Scientist: The target is a bacterial CdiI immunity protein domain-containing protein, with this sequence: MSKDTILSKIDSVLLYFHNNSEPMAKTIYDKYFKLKSCIENDNLKYNLINGSVRAYLDAFNDWDNPILGTMGELEKNVALMIESNS

The starting design is a 93-residue minibinder: SEEEKEKRKRELEREIKKLKKKAPDEVIDEAYAIAAQPGSDFGSAEALARKYGKKDAALAYKILVLKLKKQGKEESAKYYEKILKKLEKLPEQ

Predicted structure:
């Protein structure tokens, strides 16, 4: 998955959680926002979003939410990006 | 009854917490991320087992199954329970 595609999918997650006042939703938003900044600045060292699907589903119960597929894709591809940068 | 359903949910949550102590968080996290993606199948679960070992992958999928049961997602739970049984049949090597 390309860097541009990863950034585009991060934007989709940020848009989905924008202005959501639920504490876990805010936590997810902040992690994805920081991730975007790290990628844009070539300062990606850790998978900041790892475990975000599980965190979401521990807090909410809508397993069929389409944003979860995007989040799961990103968890995998960010980990691969980090591995390729080592 | 509603009381029996609530008691069952609490029993499932207790079992989930017990299993979470046995499996590394990273394996559980990755199992959730895999299952959230469209088209997750046994191949994805087998890859997880290859990466982390059969025992930890099976624990992670068991946690997933129990979570789905707790949420009332019985058809999804049955689907992943079939995958779990295939994982458990993999050779230890």
């Amino acid at each position: 998955m390309s860097k541009d595609t990863i950034l585009s999918k991060i934007d989709s997650v940020l848009l989905y959680f924008h202005n959501n006042s639920e504490p876990m939703a805010k936590t997810i938003y902040d992690k994805y926002f920081k991730l975007k900044s790290c990628i844009e600045n070539d300062n990606l060292k850790y998978n900041l979003i790892n475990g975000s699907v599980r965190a979401y589903l521990d807090a909410f119960n809508d397993w069929d939410n389409p944003i979860l597929g995007t989040m799961g894709e990103l968890e995998k591809n960010v980990a691969l990006m980090i591995e390729s940068n080592s | 009854s509603e009381e029996e359903k609530e008691k069952r949910k609490r029993e499932l949550e207790r079992e989930i917490k017990k299993l979470k102590k046995k499996a590394p968080d990273e394996v559980i996290d990755e199992a959730y991320a895999i299952a959230a993606q469209p088209g997750s199948d046994f191949g994805s679960a087998e890859a997880l087992a290859r990466k982390y070992g059969k025992k930890d992958a099976a624990l992670a999928y068991k946690i997933l199954v129990l979570k789905l049961k707790k949420q009332g997602k019985e058809e999804s739970a049955k689907y992943y329970e079939k995958i779990l049984k295939k994982l458990e049949k993999l050779p230890e090597q």

Where do they meet?

Colleague: The site is mostly helical, including target Arg54, Leu57, Asp58 and Gly72, with a loop carrying Trp63 and Asp64. The binder faces it mainly with helices 2 and 4. All structures and binding effects here are computed rather than measured, so they may be mistaken.

Scientist: Binder Asp29, in helix 2, lies against target Gly51 and forms a salt bridge with Arg54. What happens on changing aspartate 29 to histidine?

Colleague: The modelled interaction gets much weaker, and no reliable bound arrangement emerges. Histidine is bulkier and mostly neutral, so it probably cannot replace the charge pairing.

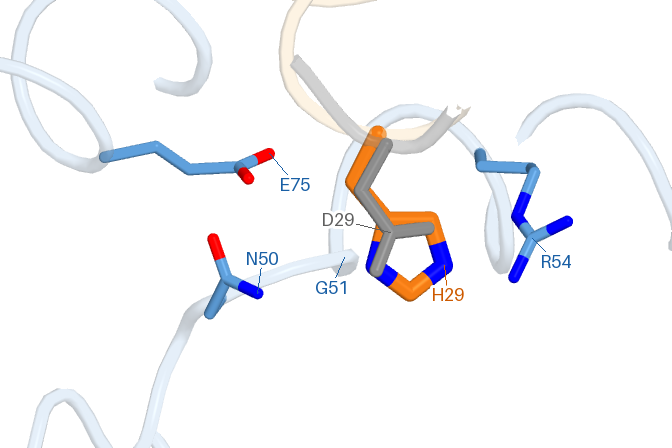
Aspartate 29 to histidine, overlaid on the earlier pose, with the old side chain gray, the new one orange, and target residues including Gly51 and Arg54 blue. In every panel, a dashed line is a polar contact in that particular model; some don't hold up in repeat predictions, and the text doesn't count them.

Scientist: Binder Gln37, in a loop, rests on target Gly72. How about glutamine 37 to histidine?

Colleague: That weakens the modelled interaction and leaves the binder's placement uncertain. Glycine exposes the target's backbone, which a flexible amide may suit better than a rigid ring.

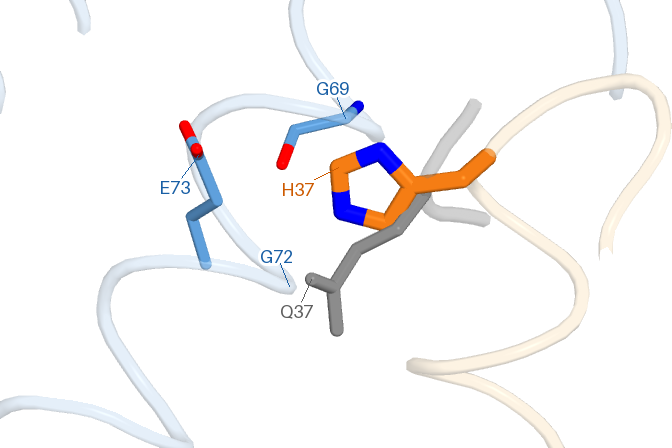
Glutamine 37 to histidine, with target Gly69, Gly72 and Glu73.

Scientist: In binder helix 2, Tyr32 touches target Arg54, Leu57 and Trp63. What does tyrosine 32 to aspartate do?

Colleague: It makes the modelled interaction far weaker, with no dependable pose. Although an acid could attract arginine, the mutation likely removes a broad packing surface and puts charge beside nonpolar groups.

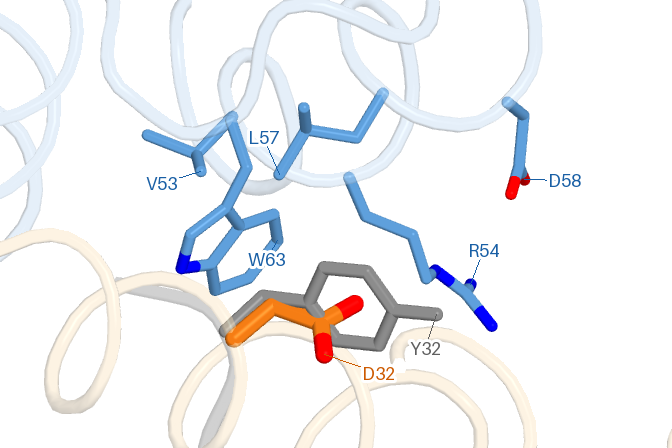
Tyrosine 32 to aspartate, overlaid on the earlier pose beside target Arg54, Leu57 and Trp63.

Scientist: And tyrosine 32 to isoleucine, against that same patch?

Colleague: Again the modelled interaction is much weaker, and the contacts cannot be trusted. Isoleucine is nonpolar, but its short, branched shape may not span the patch.

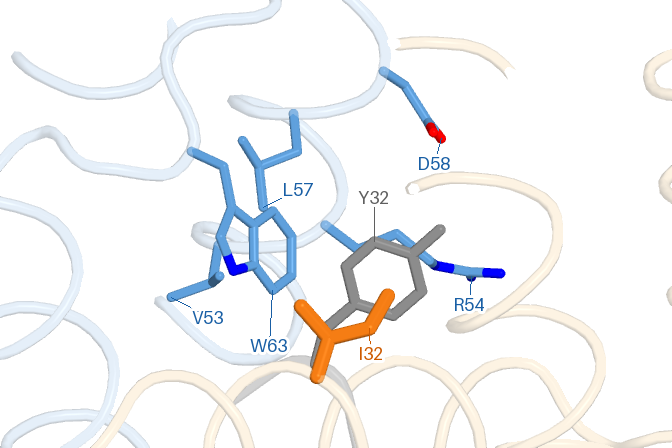
Tyrosine 32 to isoleucine, superimposed on the earlier pose with target Arg54, Leu57 and Trp63.

Scientist: Leucine branches farther from the backbone. What about tyrosine 32 to leucine?

Colleague: The modelled interaction weakens sharply, without a settled pose. Leucine suits helices well, so these replacements together suggest a need for tyrosine's reach, flat ring or hydroxyl, without separating those features.

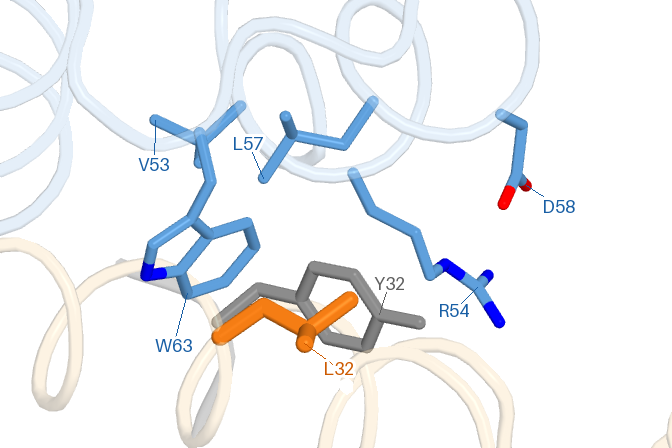
Tyrosine 32 to leucine, laid onto the earlier pose near target Arg54, Leu57 and Trp63.

Scientist: Binder Lys73, in a loop, leans on target Trp63. How does lysine 73 to leucine fare?

Colleague: The variant has a much weaker modelled interaction and no clear placement. Leucine can pack against tryptophan, so the starting contact doesn't explain this. Lysine's length or charge may matter near the target's acidic loop.

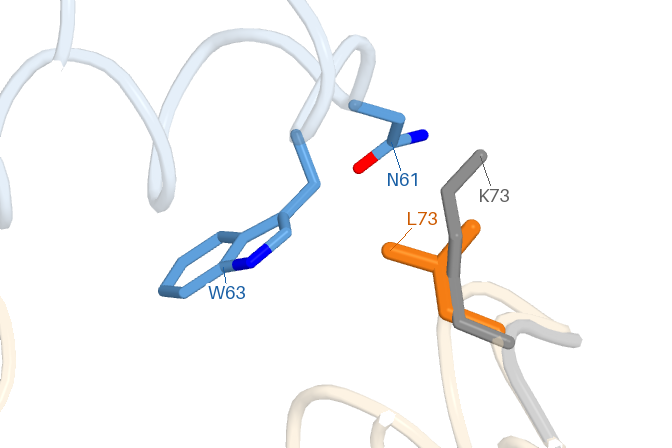
Lysine 73 to leucine, overlaid on the earlier pose with target Asn61 and Trp63.

Scientist: Binder Ile28, in helix 2, packs against target Arg54. What follows from isoleucine 28 to tyrosine?

Colleague: A far weaker modelled interaction, with the docking left in doubt. The larger ring may crowd the space around the arginine.

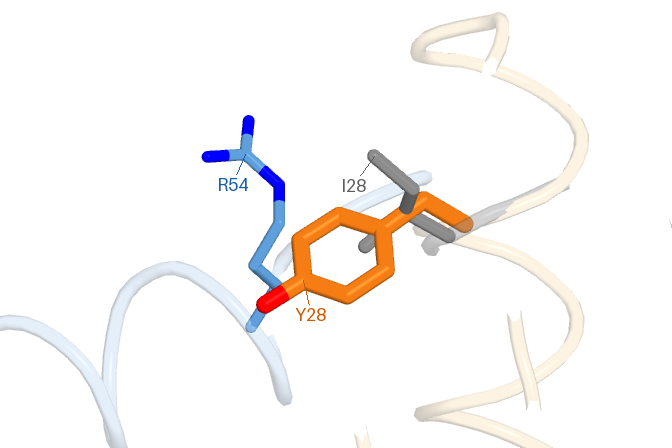
Isoleucine 28 to tyrosine, beside target Arg54.

Scientist: Back at binder Asp29, which contacts target Gly51 and Arg54, what about aspartate 29 to threonine?

Colleague: The modelled interaction becomes much weaker, and no convincing complex forms. Threonine is similar in size but uncharged, which again points to the salt bridge, though its branching may also hurt the helix.

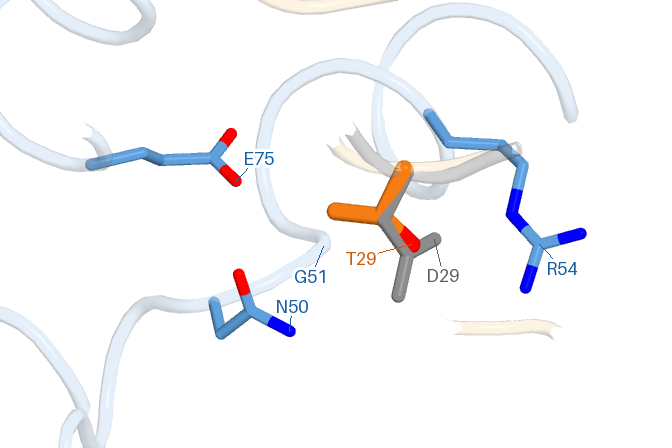
Aspartate 29 to threonine, laid onto the earlier pose with target Gly51 and Arg54.

Scientist: Suppose the binder's Ile28, against target Arg54, shrinks: isoleucine 28 to alanine?

Colleague: This greatly weakens the modelled interaction, leaving the pose unresolved. Since both larger and smaller replacements lose, the position seems to need a closely fitted side chain.

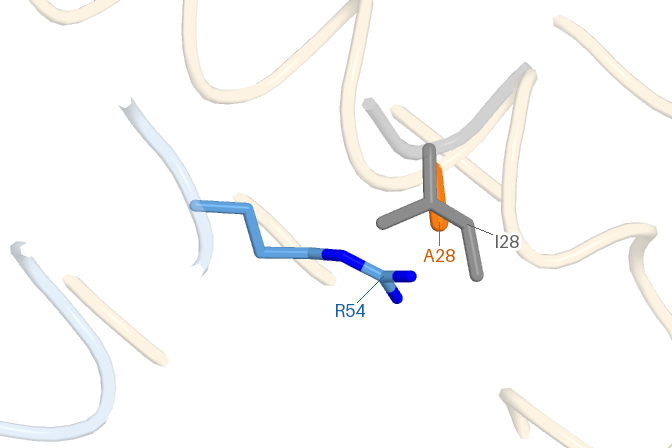
Isoleucine 28 to alanine, overlaid on the earlier pose beside target Arg54.

Scientist: Binder Leu68, in helix 4, touches target Trp63. What does leucine 68 to methionine give?

Colleague: The modelled interaction stays about the same. Methionine keeps that contact, while binder Ala36 gains packing with target Val53, binder Lys67 with target Trp63, and binder Lys73 forms a salt bridge with target Asp64. These additions bring no clear advantage, so the starting design remains the running best.

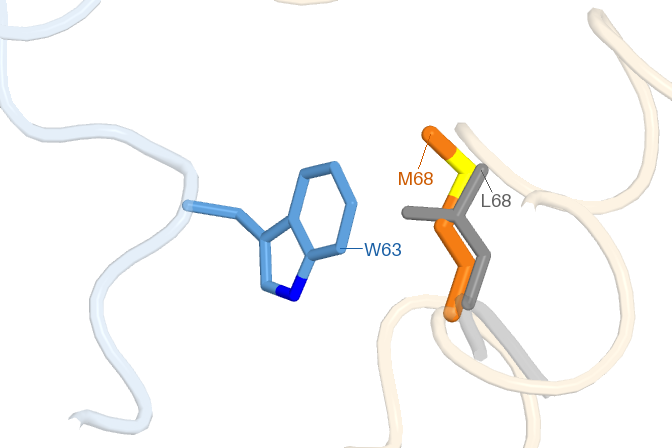
Leucine 68 to methionine, with target Trp63.

Scientist: Binder Asp25, in helix 2, has a salt bridge to target Arg54. What about aspartate 25 to tryptophan?

Colleague: The modelled interaction gets far weaker, and the binder cannot be placed reliably. Lost charge, added bulk or both could be responsible.

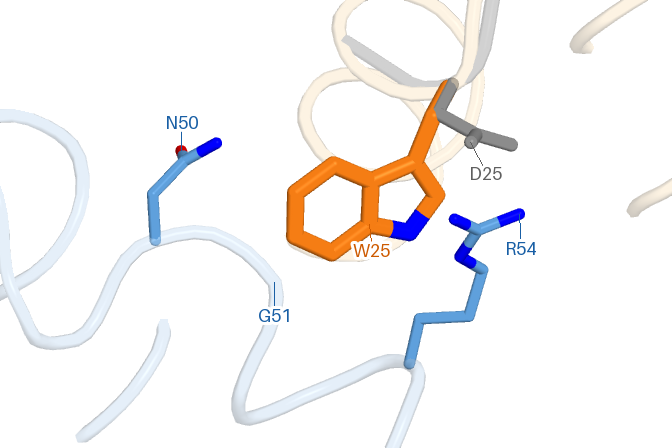
Aspartate 25 to tryptophan, superimposed on the earlier pose with target Asn50, Gly51 and Arg54.

Scientist: And aspartate 29 to glutamate, where the binder meets target Gly51 and Arg54?

Colleague: Here the modelled interaction is much weaker, with no trustworthy pose. The charge is preserved, so charge alone seems insufficient. Taken with histidine and threonine, this suggests the position needs an acid with aspartate's short reach.

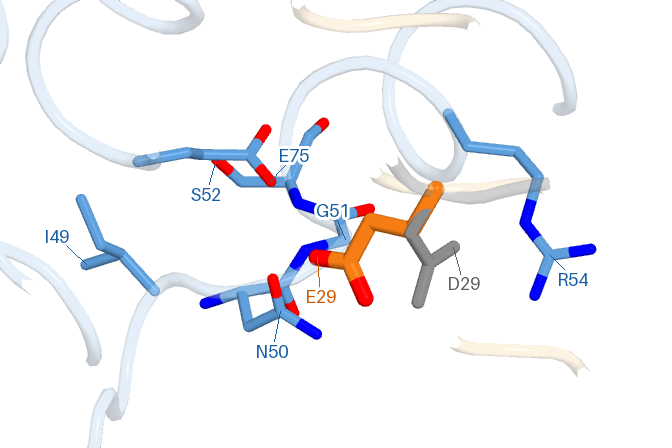
Aspartate 29 to glutamate, overlaid on the earlier pose near target Gly51, Arg54 and Glu75.

Scientist: Binder Leu68 sits against target Trp63. How does leucine 68 to isoleucine compare?

Colleague: The modelled interaction gets much stronger, and this variant becomes the running best. Binder Ile68 still touches target Trp63. Elsewhere, binder Tyr32 and Ala36 gain contact with target Val53, Tyr32 leaves target Trp63, and binder Gln37 hydrogen-bonds to the backbone of target Gly72. Moving the side chain's branch point may let helix 2 settle differently against the target.

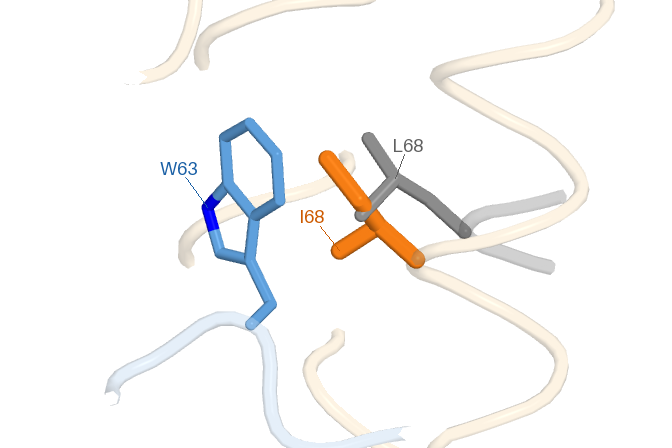
Leucine 68 to isoleucine, with target Trp63.

Scientist: In this design, binder Lys20 in helix 1 pairs with target Asp58 and lies near the positive Arg54. What happens with lysine 20 to glutamate?

Colleague: The mutation strengthens the modelled interaction and is carried forward alongside Ile68. Binder Glu20 gives up the bridge to target Asp58 and forms one with Arg54. Turning repulsion into attraction there probably outweighs the lost pairing.

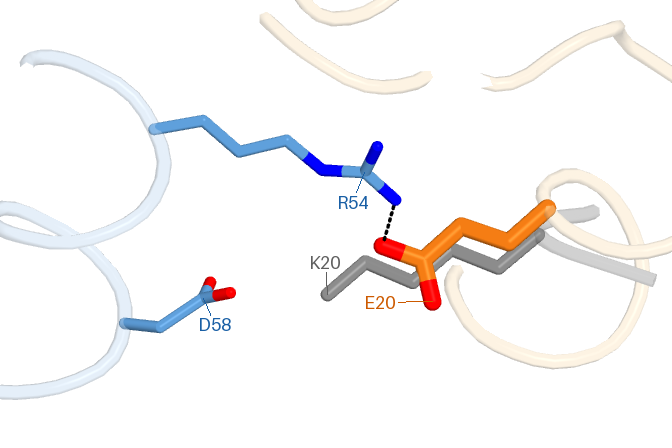
Lysine 20 to glutamate, with target Arg54 and Asp58.

Scientist: Binder Ser76, in helix 5, only grazes target Trp63 and Asp64. What about serine 76 to alanine?

Colleague: The modelled interaction is essentially unchanged, so serine stays. Alanine just brushes target Trp63, and binder Ala36 loses its contact with that ring. The hydroxyl appears to contribute little.

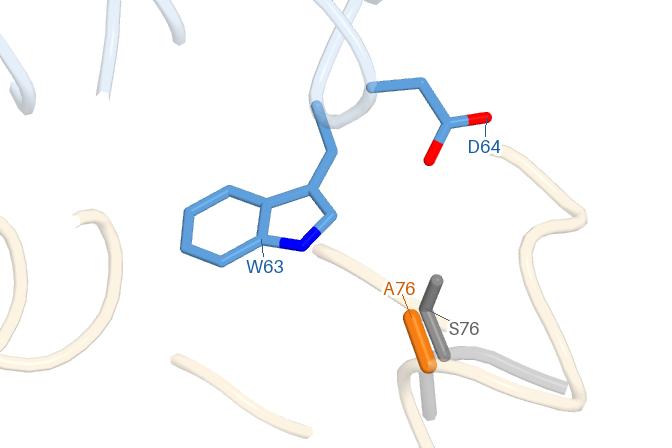
Serine 76 to alanine, with target Trp63 and Asp64.

Scientist: The binder's own Gly72, in a loop, has no consistent target contact. What does glycine 72 to glutamate do?

Colleague: It leaves the modelled interaction about level and is not kept. Glutamate finds no lasting partner either, probably remaining in solvent.

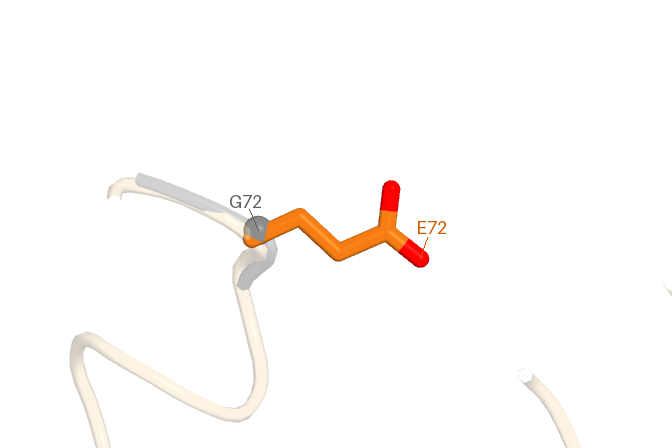
Binder glycine 72 to glutamate, with no target residue close enough to draw.

Scientist: Binder Ala47, in helix 3, also lacks a regular partner on the target. And alanine 47 to lysine?

Colleague: There is little change in the modelled interaction, and the running best stands. The lysine stays clear of the target. Binder Lys73 picks up contact with target Asp62, without evident benefit.

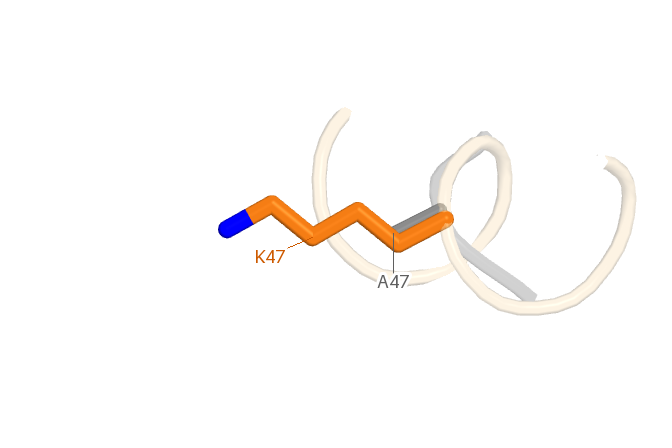
Alanine 47 to lysine, with no target residue near enough to show.

Scientist: Binder Glu20 forms a salt bridge with target Arg54. What comes of glutamate 20 to arginine?

Colleague: The modelled interaction gets weaker, so glutamate stays. Like lysine, arginine pairs with target Asp58 but brings positive charge near Arg54. Binder Asp25 loses its bridge to target Arg54, although binder Asp29 gains packing there. Both positive residues trail glutamate, suggesting that complementing the target's arginine matters more here than reaching its aspartate.

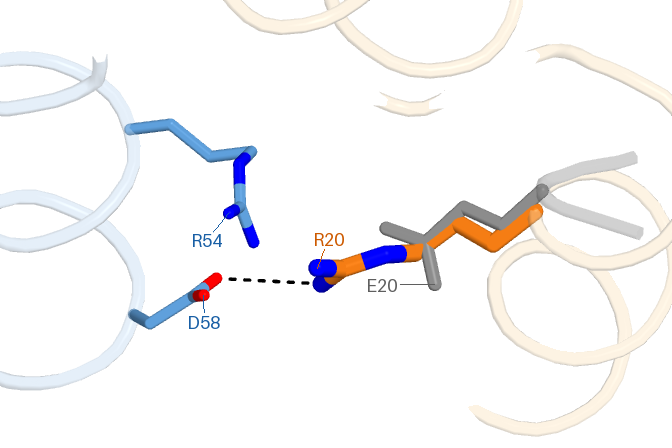
Glutamate 20 to arginine, with target Arg54 and Asp58.

Scientist: Binder Lys69, in helix 4, makes no persistent target contact. How about lysine 69 to glutamate?

Colleague: The modelled interaction holds roughly steady, and the mutation is not retained. Glutamate doesn't engage the target either, so this charge reversal is probably too remote to matter.

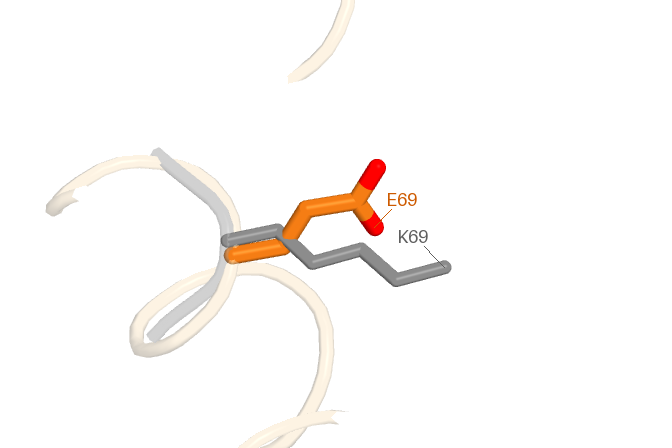
Lysine 69 to glutamate, with no target residue within drawing range.

Scientist: Which design is best overall?

Colleague: The one combining leucine 68 to isoleucine with lysine 20 to glutamate. Its modelled interaction is much stronger than the starting design's, and its interface is confidently predicted. Its sequence is: SEEEKEKRKRELEREIKKLEKKAPDEVIDEAYAIAAQPGSDFGSAEALARKYGKKDAALAYKILVLKIKKQGKEESAKYYEKILKKLEKLPEQ

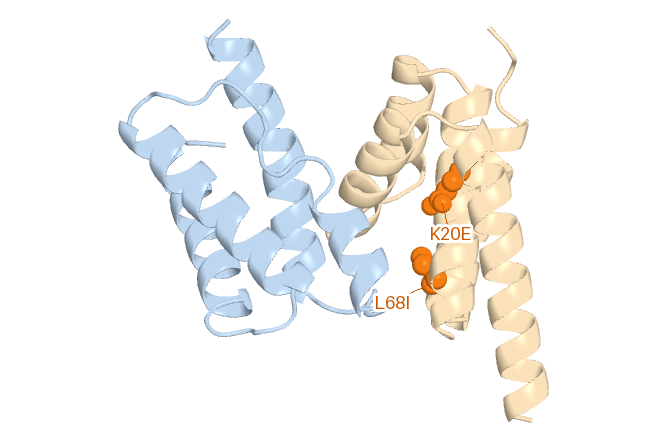
The whole final complex, with the target pale blue, the binder pale orange, and the changed side chains, Glu20 and Ile68, as orange spheres.

Scientist: What does this target want from a binder?

Colleague: The predictions favor surrounding target Arg54 with acids and fitted packing. On the binder, that means glutamate at 20, aspartate at 25 and 29, isoleucine at 28, and tyrosine at 32, which also covers target Val53 and Leu57.

Around target Trp63, they favor a largely nonpolar surface, supplied by binder Ala35, Ala36, Leu64, Ile68 and Tyr80. Of these, only position 68 is varied, and isoleucine outperforms both leucine and methionine. Polar contacts complete the modelled interface: binder Gln37 and Gln71 hydrogen-bond to the target backbone, while binder Lys67 and Lys73 pair with target Asp58 and Asp64, respectively.

The predictions argue against positive charge at binder position 20, tryptophan at 25, much larger or smaller residues at 28, smaller nonaromatic ones at 32, histidine at 37 and leucine at 73. At 29, even glutamate is disfavored. The charge changes away from the interface offer little, whereas shape and charge beside target Arg54 and Trp63 strongly affect predicted binding.